# Nanobody Swaps Against a Bacterial Flavin Reductase-Like Domain

## Starting design and binding site

The starting design is a nanobody of 119 residues, and its target is a flavin reductase-like domain-containing protein from bacteria. Every structure and binding effect described here was predicted by computation; none was measured in the laboratory. Residues are numbered sequentially along each chain shown.

Target sequence: MRKNFGPKSWLYPMPVLIIATYNEDKTADAMNAAWGAISQSNHISICVSAGHKTTQNILARKAFTVSMADAAHVVACDYVGVVSGNNEPNKMEKAGFHTTPSEFVDAPVIDELPMTLDCRLVSYDEETGRLVGEIVNVSAKEEVLSENGKIDPQKWQPITFDPVNSTYLVLGEKVGNAFKDGMTLK

Starting nanobody sequence: QVQLAETGGGLVQPGGARTLSCAASESVSSFKVLGWYRQAPGKPRELVAEIKSDGSIKYGDSLKGRFTISRDNAANTVNLQMNNLAPEDTALYYCNALIVRSNAIYAYWGQGTQVTVSS

Predicted complex (target, then binder):
């Protein structure tokens, strides 16, 4: 038996993206977004309202970073999504976030979050809130790399947003090999 | 779509001057923002100067007075006059534009032109 819930913006898994930008005075700001995905080769699309400070900062500097939220920083990552840097000038300090300037774009990298995309502005649609960025670099801390030098989400527990219950969940164990397990049915 | 082509780069001795020009494939008078950025090796791309559609101008930190941006609507170019150049000004210089189309703002970049200040 199937239960109908009507129209809902529900999808699993949803990312928890921490978008970091510079304010006009070159101080760092961050926000939390769940409505995002890779939308074409080396492009990320994220829904951000036109009135959001992050949108204004991106349009001014044509740059931002996107970091993956993780279990170790869930409070900090949630906090930056519920307060405005305009109303809380110590927002980043209260989150415990420190930043380093990106080597690739005019935007801050959040030091505590182990995986980051450095992005340039491609477009922003004011009517839909659709931000598109070009990913010009991906970086990760060595502590989240496997012995083969690949990023291993089992080492740092990136989180997903549960839009039904308003919670955050960790990714589970590996359950298969993409592009290979399906071949067993040939 | 919109193309931006930079010219005027090259080798310059310290204390020298250069004018960079950016030719656009569409009228520059209608662009929301038009300007110049630069990127030195190992550093992020940073603002040098920009002109908004209302005529207001913004310069990067410590560049006002040495660098001057201007828009030439007749030639369909945006120009950067650089004076008293120093080795720290060595970088790839990019033309940039923000253009409104329908309901979206699009960012365009040129390929860049190298300015090298050698002692």
């Amino acid at each position: 038996m199937r239960k109908n819930f009507g129209p809902k913006s529900w999808l699993y898994p949803m990312p928890v993206l921490i978008i970091a930008t510079y304010n006009e005075d070159k101080t760092a700001d961050a926000m939390n977004a769940a409505w995002g995905a890779i939308s074409q080769s080396n492009h990320i699309s994220i829904c951000v309202s036109a009135g959001h400070k992050t949108t204004q900062n991106i349009l001014a500097r044509k740059a931002f970073t996107v970091s993956m939220a993780d279990a170790a920083h869930v409070v900090a990552c949630d906090y930056v999504g519920v307060v405005s840097g305009n109303n809380e000038p110590n927002k980043m300090e209260k989150a415990g976030f420190h930043t380093t300037p990106s080597e690739f774009v005019d935007a801050p990298v959040i030091d505590e979050l182990p995986m980051t995309l450095d992005c340039r502005l491609v477009s922003y649609d004011e009517e839909t809130g659709r931000l598109v960025g070009e990913i010009v670099n991906v970086s990760a801390k060595e502590e989240v790399l496997s012995e083969n030098g690949k990023i291993d989400p089992q080492k740092w527990q990136p989180i997903t947003f549960d839009p039904v219950n308003s919670t955050y969940l960790v990714l589970g164990e590996k359950v298969g090999n993409a592009f290979k397990d399906g071949m067993t049915l040939k | 779509q919109v193309q931006l082509a930079e010219t005027g780069g090259g080798l310059v001795q310290p204390g020298g001057a250069r004018t960079l020009s950016c030719a656009a494939s569409e009228s520059v008078s209608s662009f929301k923002v038009l300007g110049w950025y630069r990127q030195a090796p190992g550093k992020p791309r940073e603002l040098v100067a920009e002109i908004k559609s209302d005529g207001s101008i913004k310069y990067g930190d410590s560049l006002k007075g040495r660098f001057t941006i201007s828009r030439d609507n007749a030639a369909n170019t945006v120009n950067l006059q650089m004076n008293n150049l120093a080795p720290e000004d060595t970088a790839l210089y990019y033309c940039n534009a923000l253009i409104v189309r329908s309901n979206a703002i699009y960012a365009y970049w040129g390929q860049g032109t190298q300015v090298t200040v050698s002692s």

In the starting model, the nanobody's CDR3 ran along a target strand. Backbone hydrogen bonds joined binder Asn103, Ile105 and Ala107 to target Glu126, Tyr124 and Val122, respectively. Between and beside them, the side chains of Ala104, Ile105, Tyr106 and Ala107 rested against the target, with Ile105 reaching Leu59 on a neighboring helix.

A second cluster formed around target Lys62. Binder Glu50, in CDR2, made a salt bridge with it, framework Tyr37 a hydrogen bond, and Leu98 in CDR3 a packing contact. Framework Pro44 lay against target Glu103, Phe104 and Val105, while framework Arg45 sat near target Arg120, a pairing of like charges.

## A107N

The first mutant carried the swap A107N, near the end of CDR3, and was predicted to strengthen binding. Ala107 had packed on target Leu121 and formed a backbone hydrogen bond with Val122. Asn107 kept both contacts, added packing on Lys62, and placed a side-chain hydrogen bond on the backbone of Leu121. The polar amide probably helped by supplying that extra bond, which alanine cannot make. A107N was carried into the baseline.

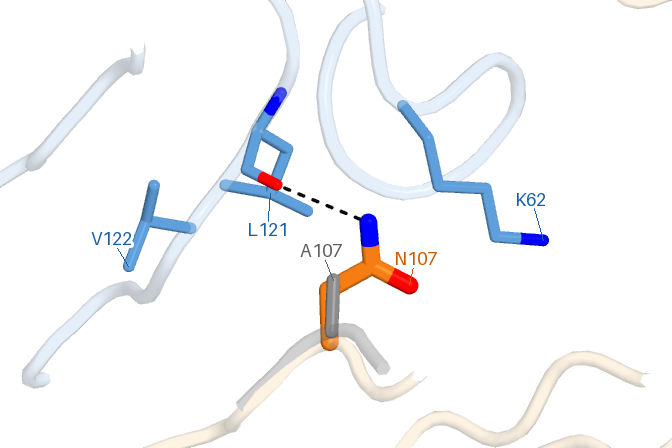
Close-up of A107N, with the old side chain in gray, the new one in orange and target residues Lys62, Leu121 and Val122 in blue. The close-ups each come from a single predicted structure, whose polar contacts are dashed; a bond that most other predictions lack is treated as absent in the text.

## N103T and N107Y

This mutant combined two CDR3 swaps, N103T and N107Y, and its predicted binding was greatly reduced. In the baseline, Asn103 held target Glu126 through its backbone, and Asn107 contacted Lys62, Leu121 and Val122. The model gave no reliable placement for either new residue, so the fate of those contacts is unclear. Tyrosine's bulk may have been a problem at 107, but this pair alone cannot divide the blame. The baseline stayed as it was.

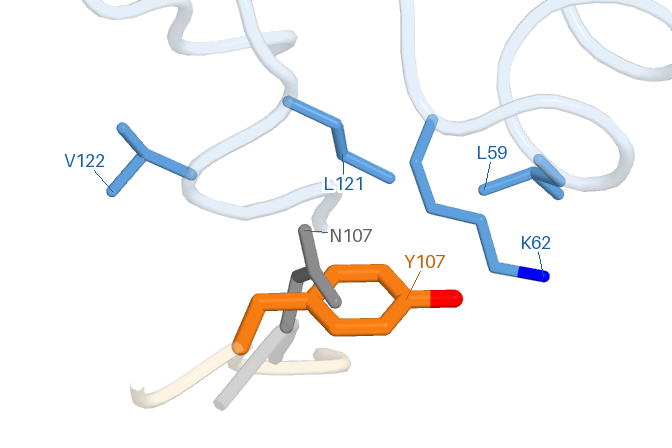
Close-up of N107Y from the double mutant, with target residues Leu59, Lys62, Leu121 and Val122.

## I99V

The swap I99V, early in CDR3, left predicted binding essentially unchanged. Neither Ile99 nor Val99 had a steady contact with the target. Elsewhere, binder Trp109 gained packing on target Arg120, with no clear benefit. Trading one hydrophobic side chain for a slightly smaller one away from the interface would be expected to matter little. The swap was not kept.

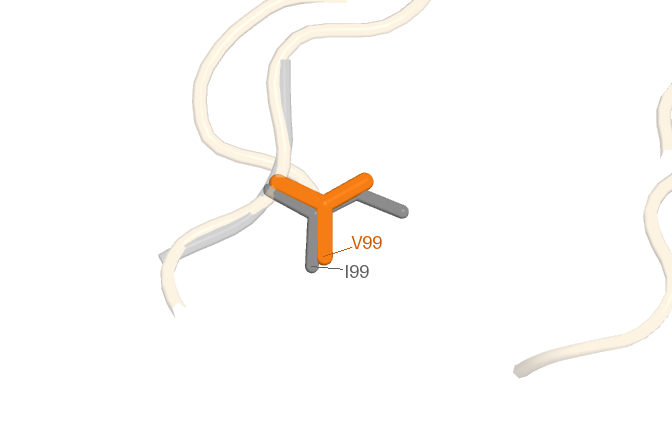
Close-up of I99V, where no target residue is close enough to be drawn.

## N107E

With N107E, the modelled interaction became far weaker. Asn107 had packed on target Lys62 and Leu121 and bonded to the backbone of Leu121 and Val122; Glu107 could not be placed with confidence. A negative charge near Lys62 might have looked attractive, so charge attraction alone does not predict the result. Glutamate's greater length may have suited this spot poorly. Asn107 remained in the baseline.

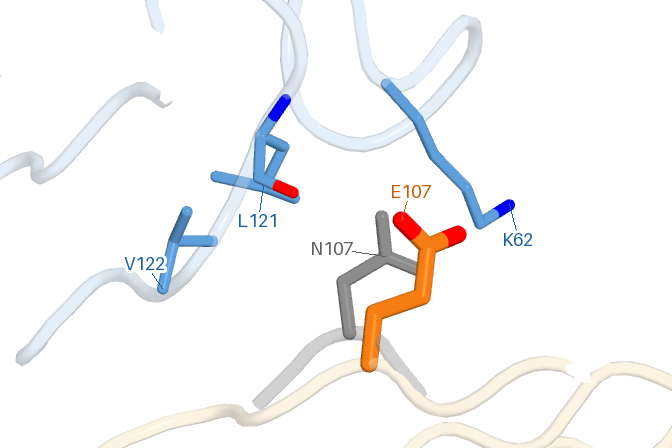
Close-up of N107E, with target residues Lys62, Leu121 and Val122.

## L98W

L98W, at the start of CDR3, was predicted to weaken binding severely. Leu98 had packed on target Lys62, whereas the position of Trp98 was too uncertain to interpret. The much larger aromatic side chain may not have fitted the space leucine occupied. Leu98 was retained.

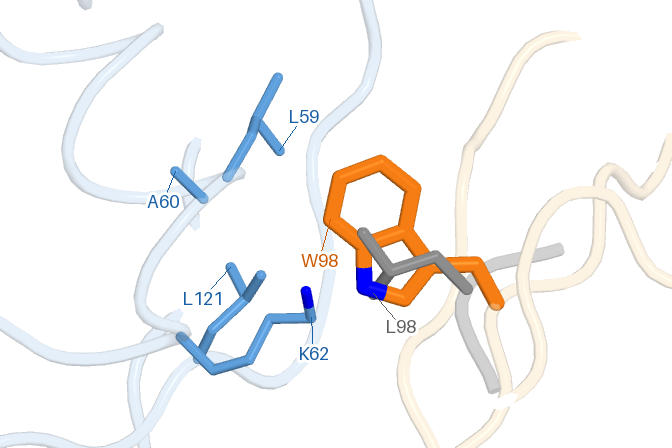
Close-up of L98W, with target residues Leu59, Ala60, Lys62 and Leu121.

## A104K and N107L

A104K and N107L were tried together, and the mutant was predicted to bind less well than the baseline. Lys104 still packed on target Asp125, as Ala104 had, with no salt bridge evident. Leu107 kept the packing on Lys62 and Leu121 and the backbone bond with Val122, but lost the side-chain hydrogen bond to Leu121, which a hydrocarbon side chain cannot form. Binder Tyr37 and Leu98 also lost their contacts with Lys62. Those losses are consistent with the decline, though the two swaps cannot be separated. Neither was adopted.

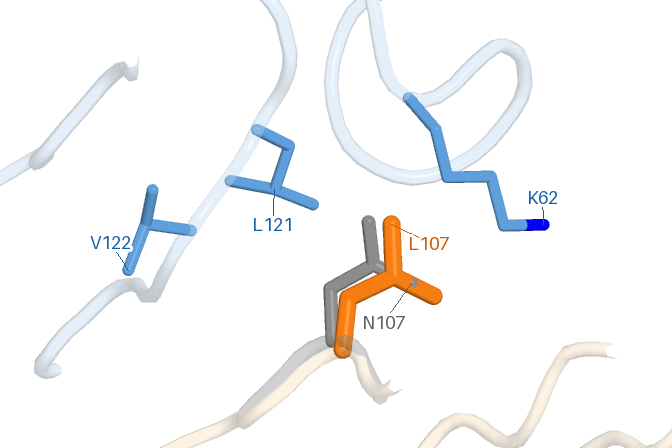
Close-up of N107L from the double mutant, with target residues Lys62, Leu121 and Val122.

## I105R and N107Q

The paired swaps I105R and N107Q brought a large drop in predicted binding. Ile105 had packed on target Leu59 and Glu126 while its backbone bonded with Tyr124; Asn107 had its usual contacts with Lys62, Leu121 and Val122. Neither replacement had a dependable modelled position. Putting a charged arginine where isoleucine met Leu59 may have been costly, but the longer glutamine could have contributed too. The baseline was unaltered.

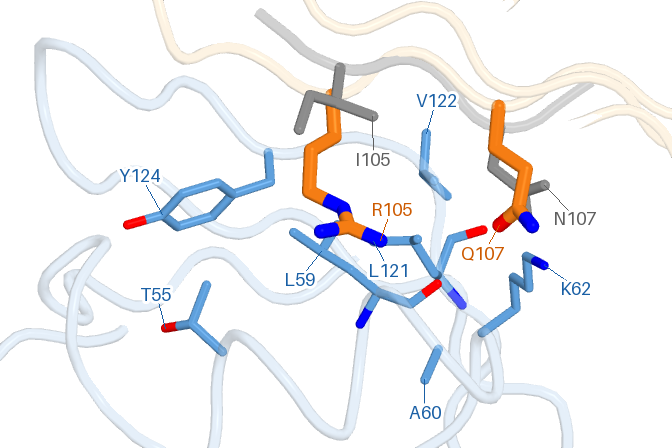
Close-up of I105R and N107Q, the mutant laid onto the earlier design's pose, with target residues Thr55, Leu59, Ala60, Lys62, Leu121, Val122 and Tyr124.

## N107Y

Tested on its own, N107Y was again predicted to weaken binding by a wide margin. The packing on target Lys62 and Leu121 and the hydrogen bonds to Leu121 and Val122 seen with Asn107 could not be confirmed for Tyr107, whose placement was unreliable. This isolates tyrosine at 107 as harmful in the model, without needing N103T, and its size is a plausible reason. Asn107 stayed.

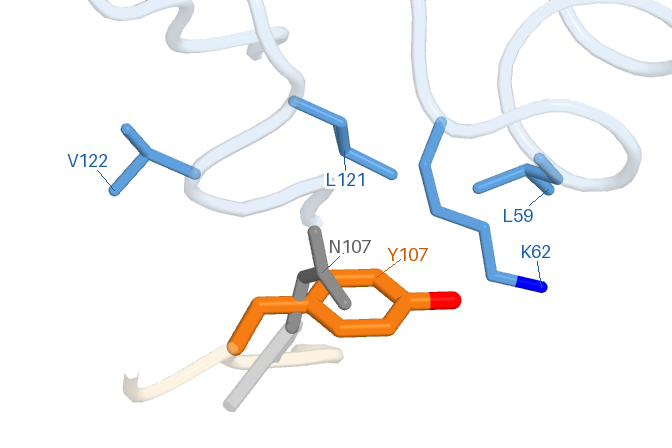
Close-up of N107Y as a single swap, with target residues Leu59, Lys62, Leu121 and Val122.

## V100K

The V100K swap, in CDR3, improved predicted binding. Val100 had no steady contact with the target, but Lys100 formed a salt bridge with target Glu126. Attraction between opposite charges is the likely source of the gain. V100K joined A107N in the baseline.

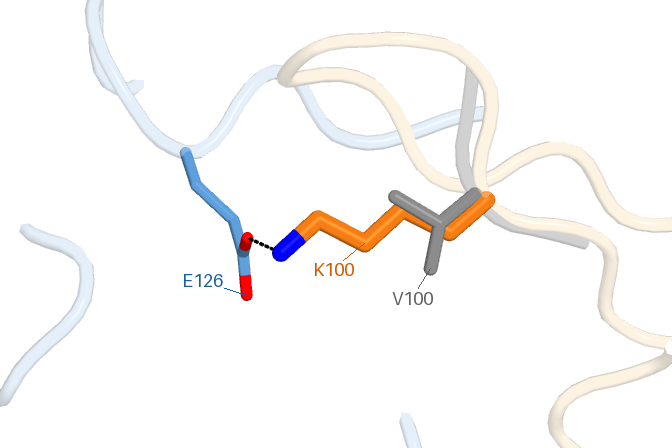
Close-up of V100K, with target residue Glu126.

## L98I

Predicted binding was reduced by L98I, a conservative swap. Ile98 still packed on target Lys62, just as Leu98 had, so the listed contacts do not explain the loss. The different branching of the two side chains may matter here, but that is only a possibility. Leu98 was kept.

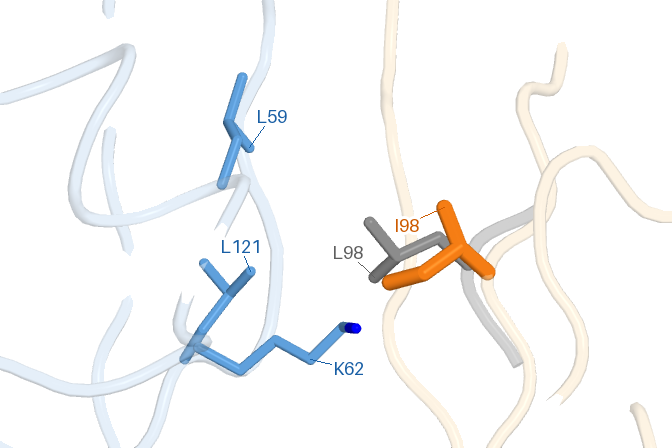
Close-up of L98I, with target residues Leu59, Lys62 and Leu121.

## E50I

E50I, in CDR2, made the modelled interaction much weaker. Glu50 had formed a salt bridge with target Lys62; Ile50 was left with only marginal contact. Binder Asn96 gained a hydrogen bond to Lys62 and packing against it, yet this evidently did not compensate. Loss of the opposite charge is the likeliest reason. The baseline retained Glu50.

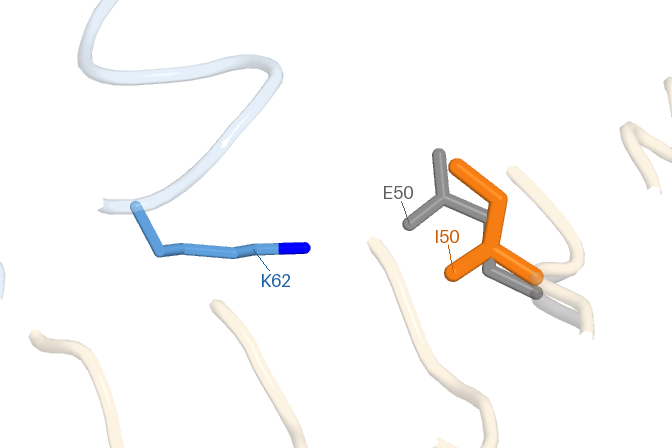
Close-up of E50I, with target residue Lys62.

## L98P

The L98P mutant was predicted to bind far less well. Leu98's packing on target Lys62 gave way to an arrangement too uncertain to read. Proline restricts the backbone, which may have disturbed the start of CDR3. The swap was dropped.

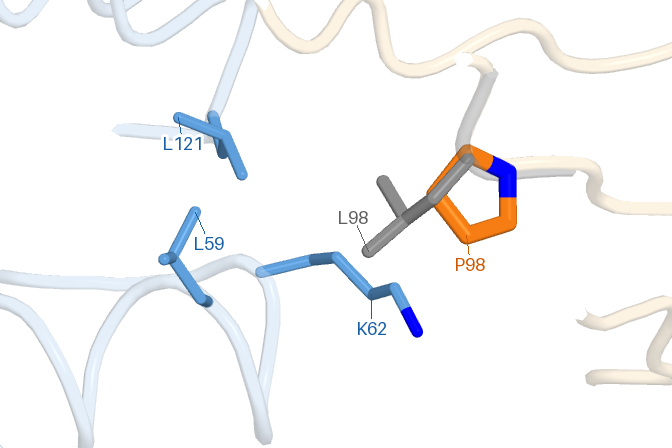
Close-up of L98P, with target residues Leu59, Lys62 and Leu121.

## N103S and A104I

Two neighboring CDR3 swaps, N103S and A104I, together were predicted to strengthen binding. Asn103 had hydrogen-bonded to target Glu127; Ser103 instead bonded to Asp125, while keeping the backbone bond with Glu126 and the packing on Glu127. Ile104 packed on Asp125, as Ala104 had. The new serine bond and the larger hydrophobic side chain are both possible contributors, and their shares are unknown. Both swaps entered the baseline, alongside A107N and V100K.

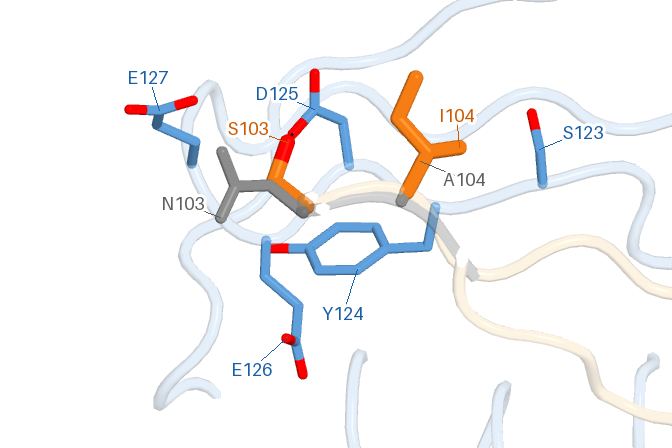
Close-up of N103S and A104I, with target residues Ser123, Tyr124, Asp125, Glu126 and Glu127.

## L98R

L98R caused a steep fall in predicted binding. Leu98 had packed on target Lys62. Arg98 gained a side-chain hydrogen bond to the backbone of Leu59, but brought its positive charge close to that of Lys62. Repulsion between them probably outweighed the new bond. Leu98 remained.

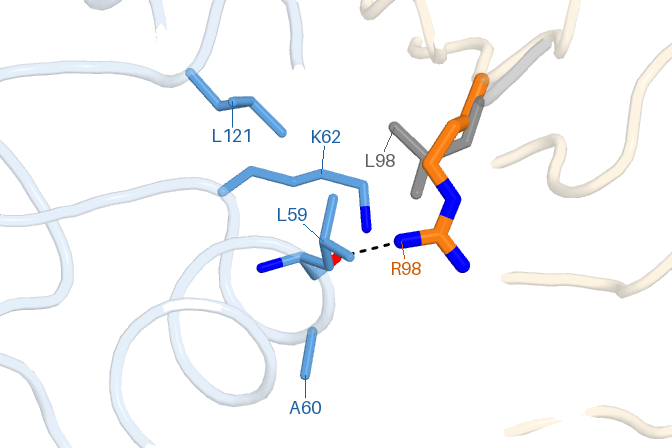
Close-up of L98R, with target residues Leu59, Ala60, Lys62 and Leu121.

## S30G

S30G, in CDR1, had about the same predicted binding as the baseline. Neither Ser30 nor Gly30 steadily contacted the target, which fits the lack of effect. The swap was not carried forward.

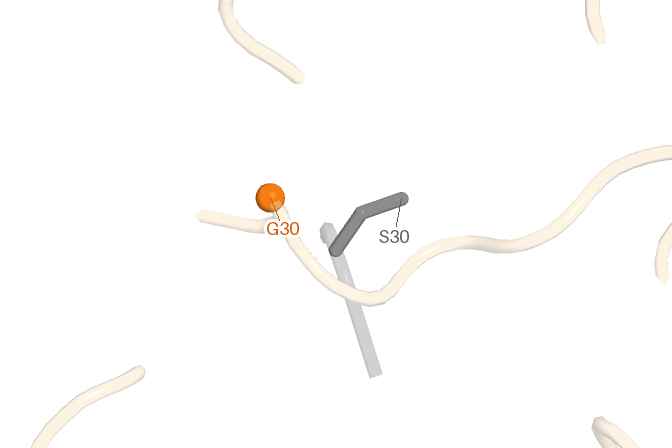
Close-up of S30G, where no target residue is close enough to be drawn.

## Overall best design

The best design carried V100K, N103S, A104I and A107N. Its predicted binding was far stronger than that of the starting nanobody, and its modelled interface was confident.

Best nanobody sequence: QVQLAETGGGLVQPGGARTLSCAASESVSSFKVLGWYRQAPGKPRELVAEIKSDGSIKYGDSLKGRFTISRDNAANTVNLQMNNLAPEDTALYYCNALIKRSSIIYNYWGQGTQVTVSS

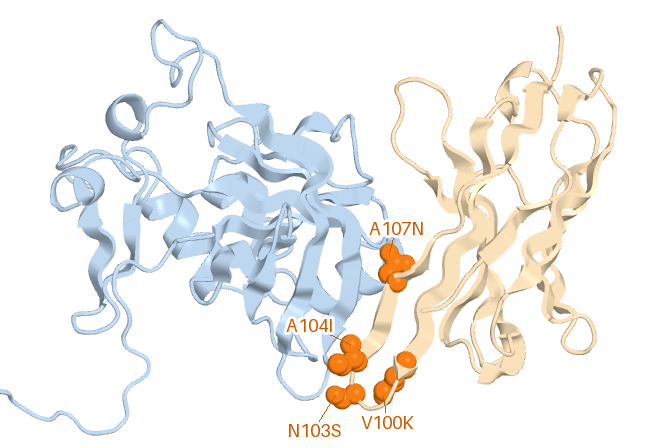
The whole final complex, with the target in pale blue, the nanobody in pale orange and the side chains that differ from the start as orange spheres.

## What this target wants from a binder

The predictions favor a CDR3 that lies along the target's Leu121–Glu126 strand region, held by backbone hydrogen bonds from positions 103, 105 and 107. Position 107 favors a compact polar side chain: asparagine outdid alanine, while tyrosine and glutamate were strongly disfavored. Leucine and glutamine there also accompanied losses, but only alongside other swaps.

Around target Lys62, the predictions favor a negative charge at position 50 and leucine at 98. Isoleucine, tryptophan, proline and arginine all did worse at 98, so even modest changes there carry risk. Facing the acidic stretch Asp125–Glu127, a lysine at 100 is favored, as is the pair Ser103 and Ile104, whose separate effects remain unresolved. Ile105 is best kept for its contact with Leu59, although its replacement was tested only together with N107Q.

Positions 30 and 99, which lack steady target contacts, offered little through the swaps tried. Position 100 also began without a contact, yet gained one with a longer, charged side chain: an idle position is worth changing when the new residue can reach a suitable partner.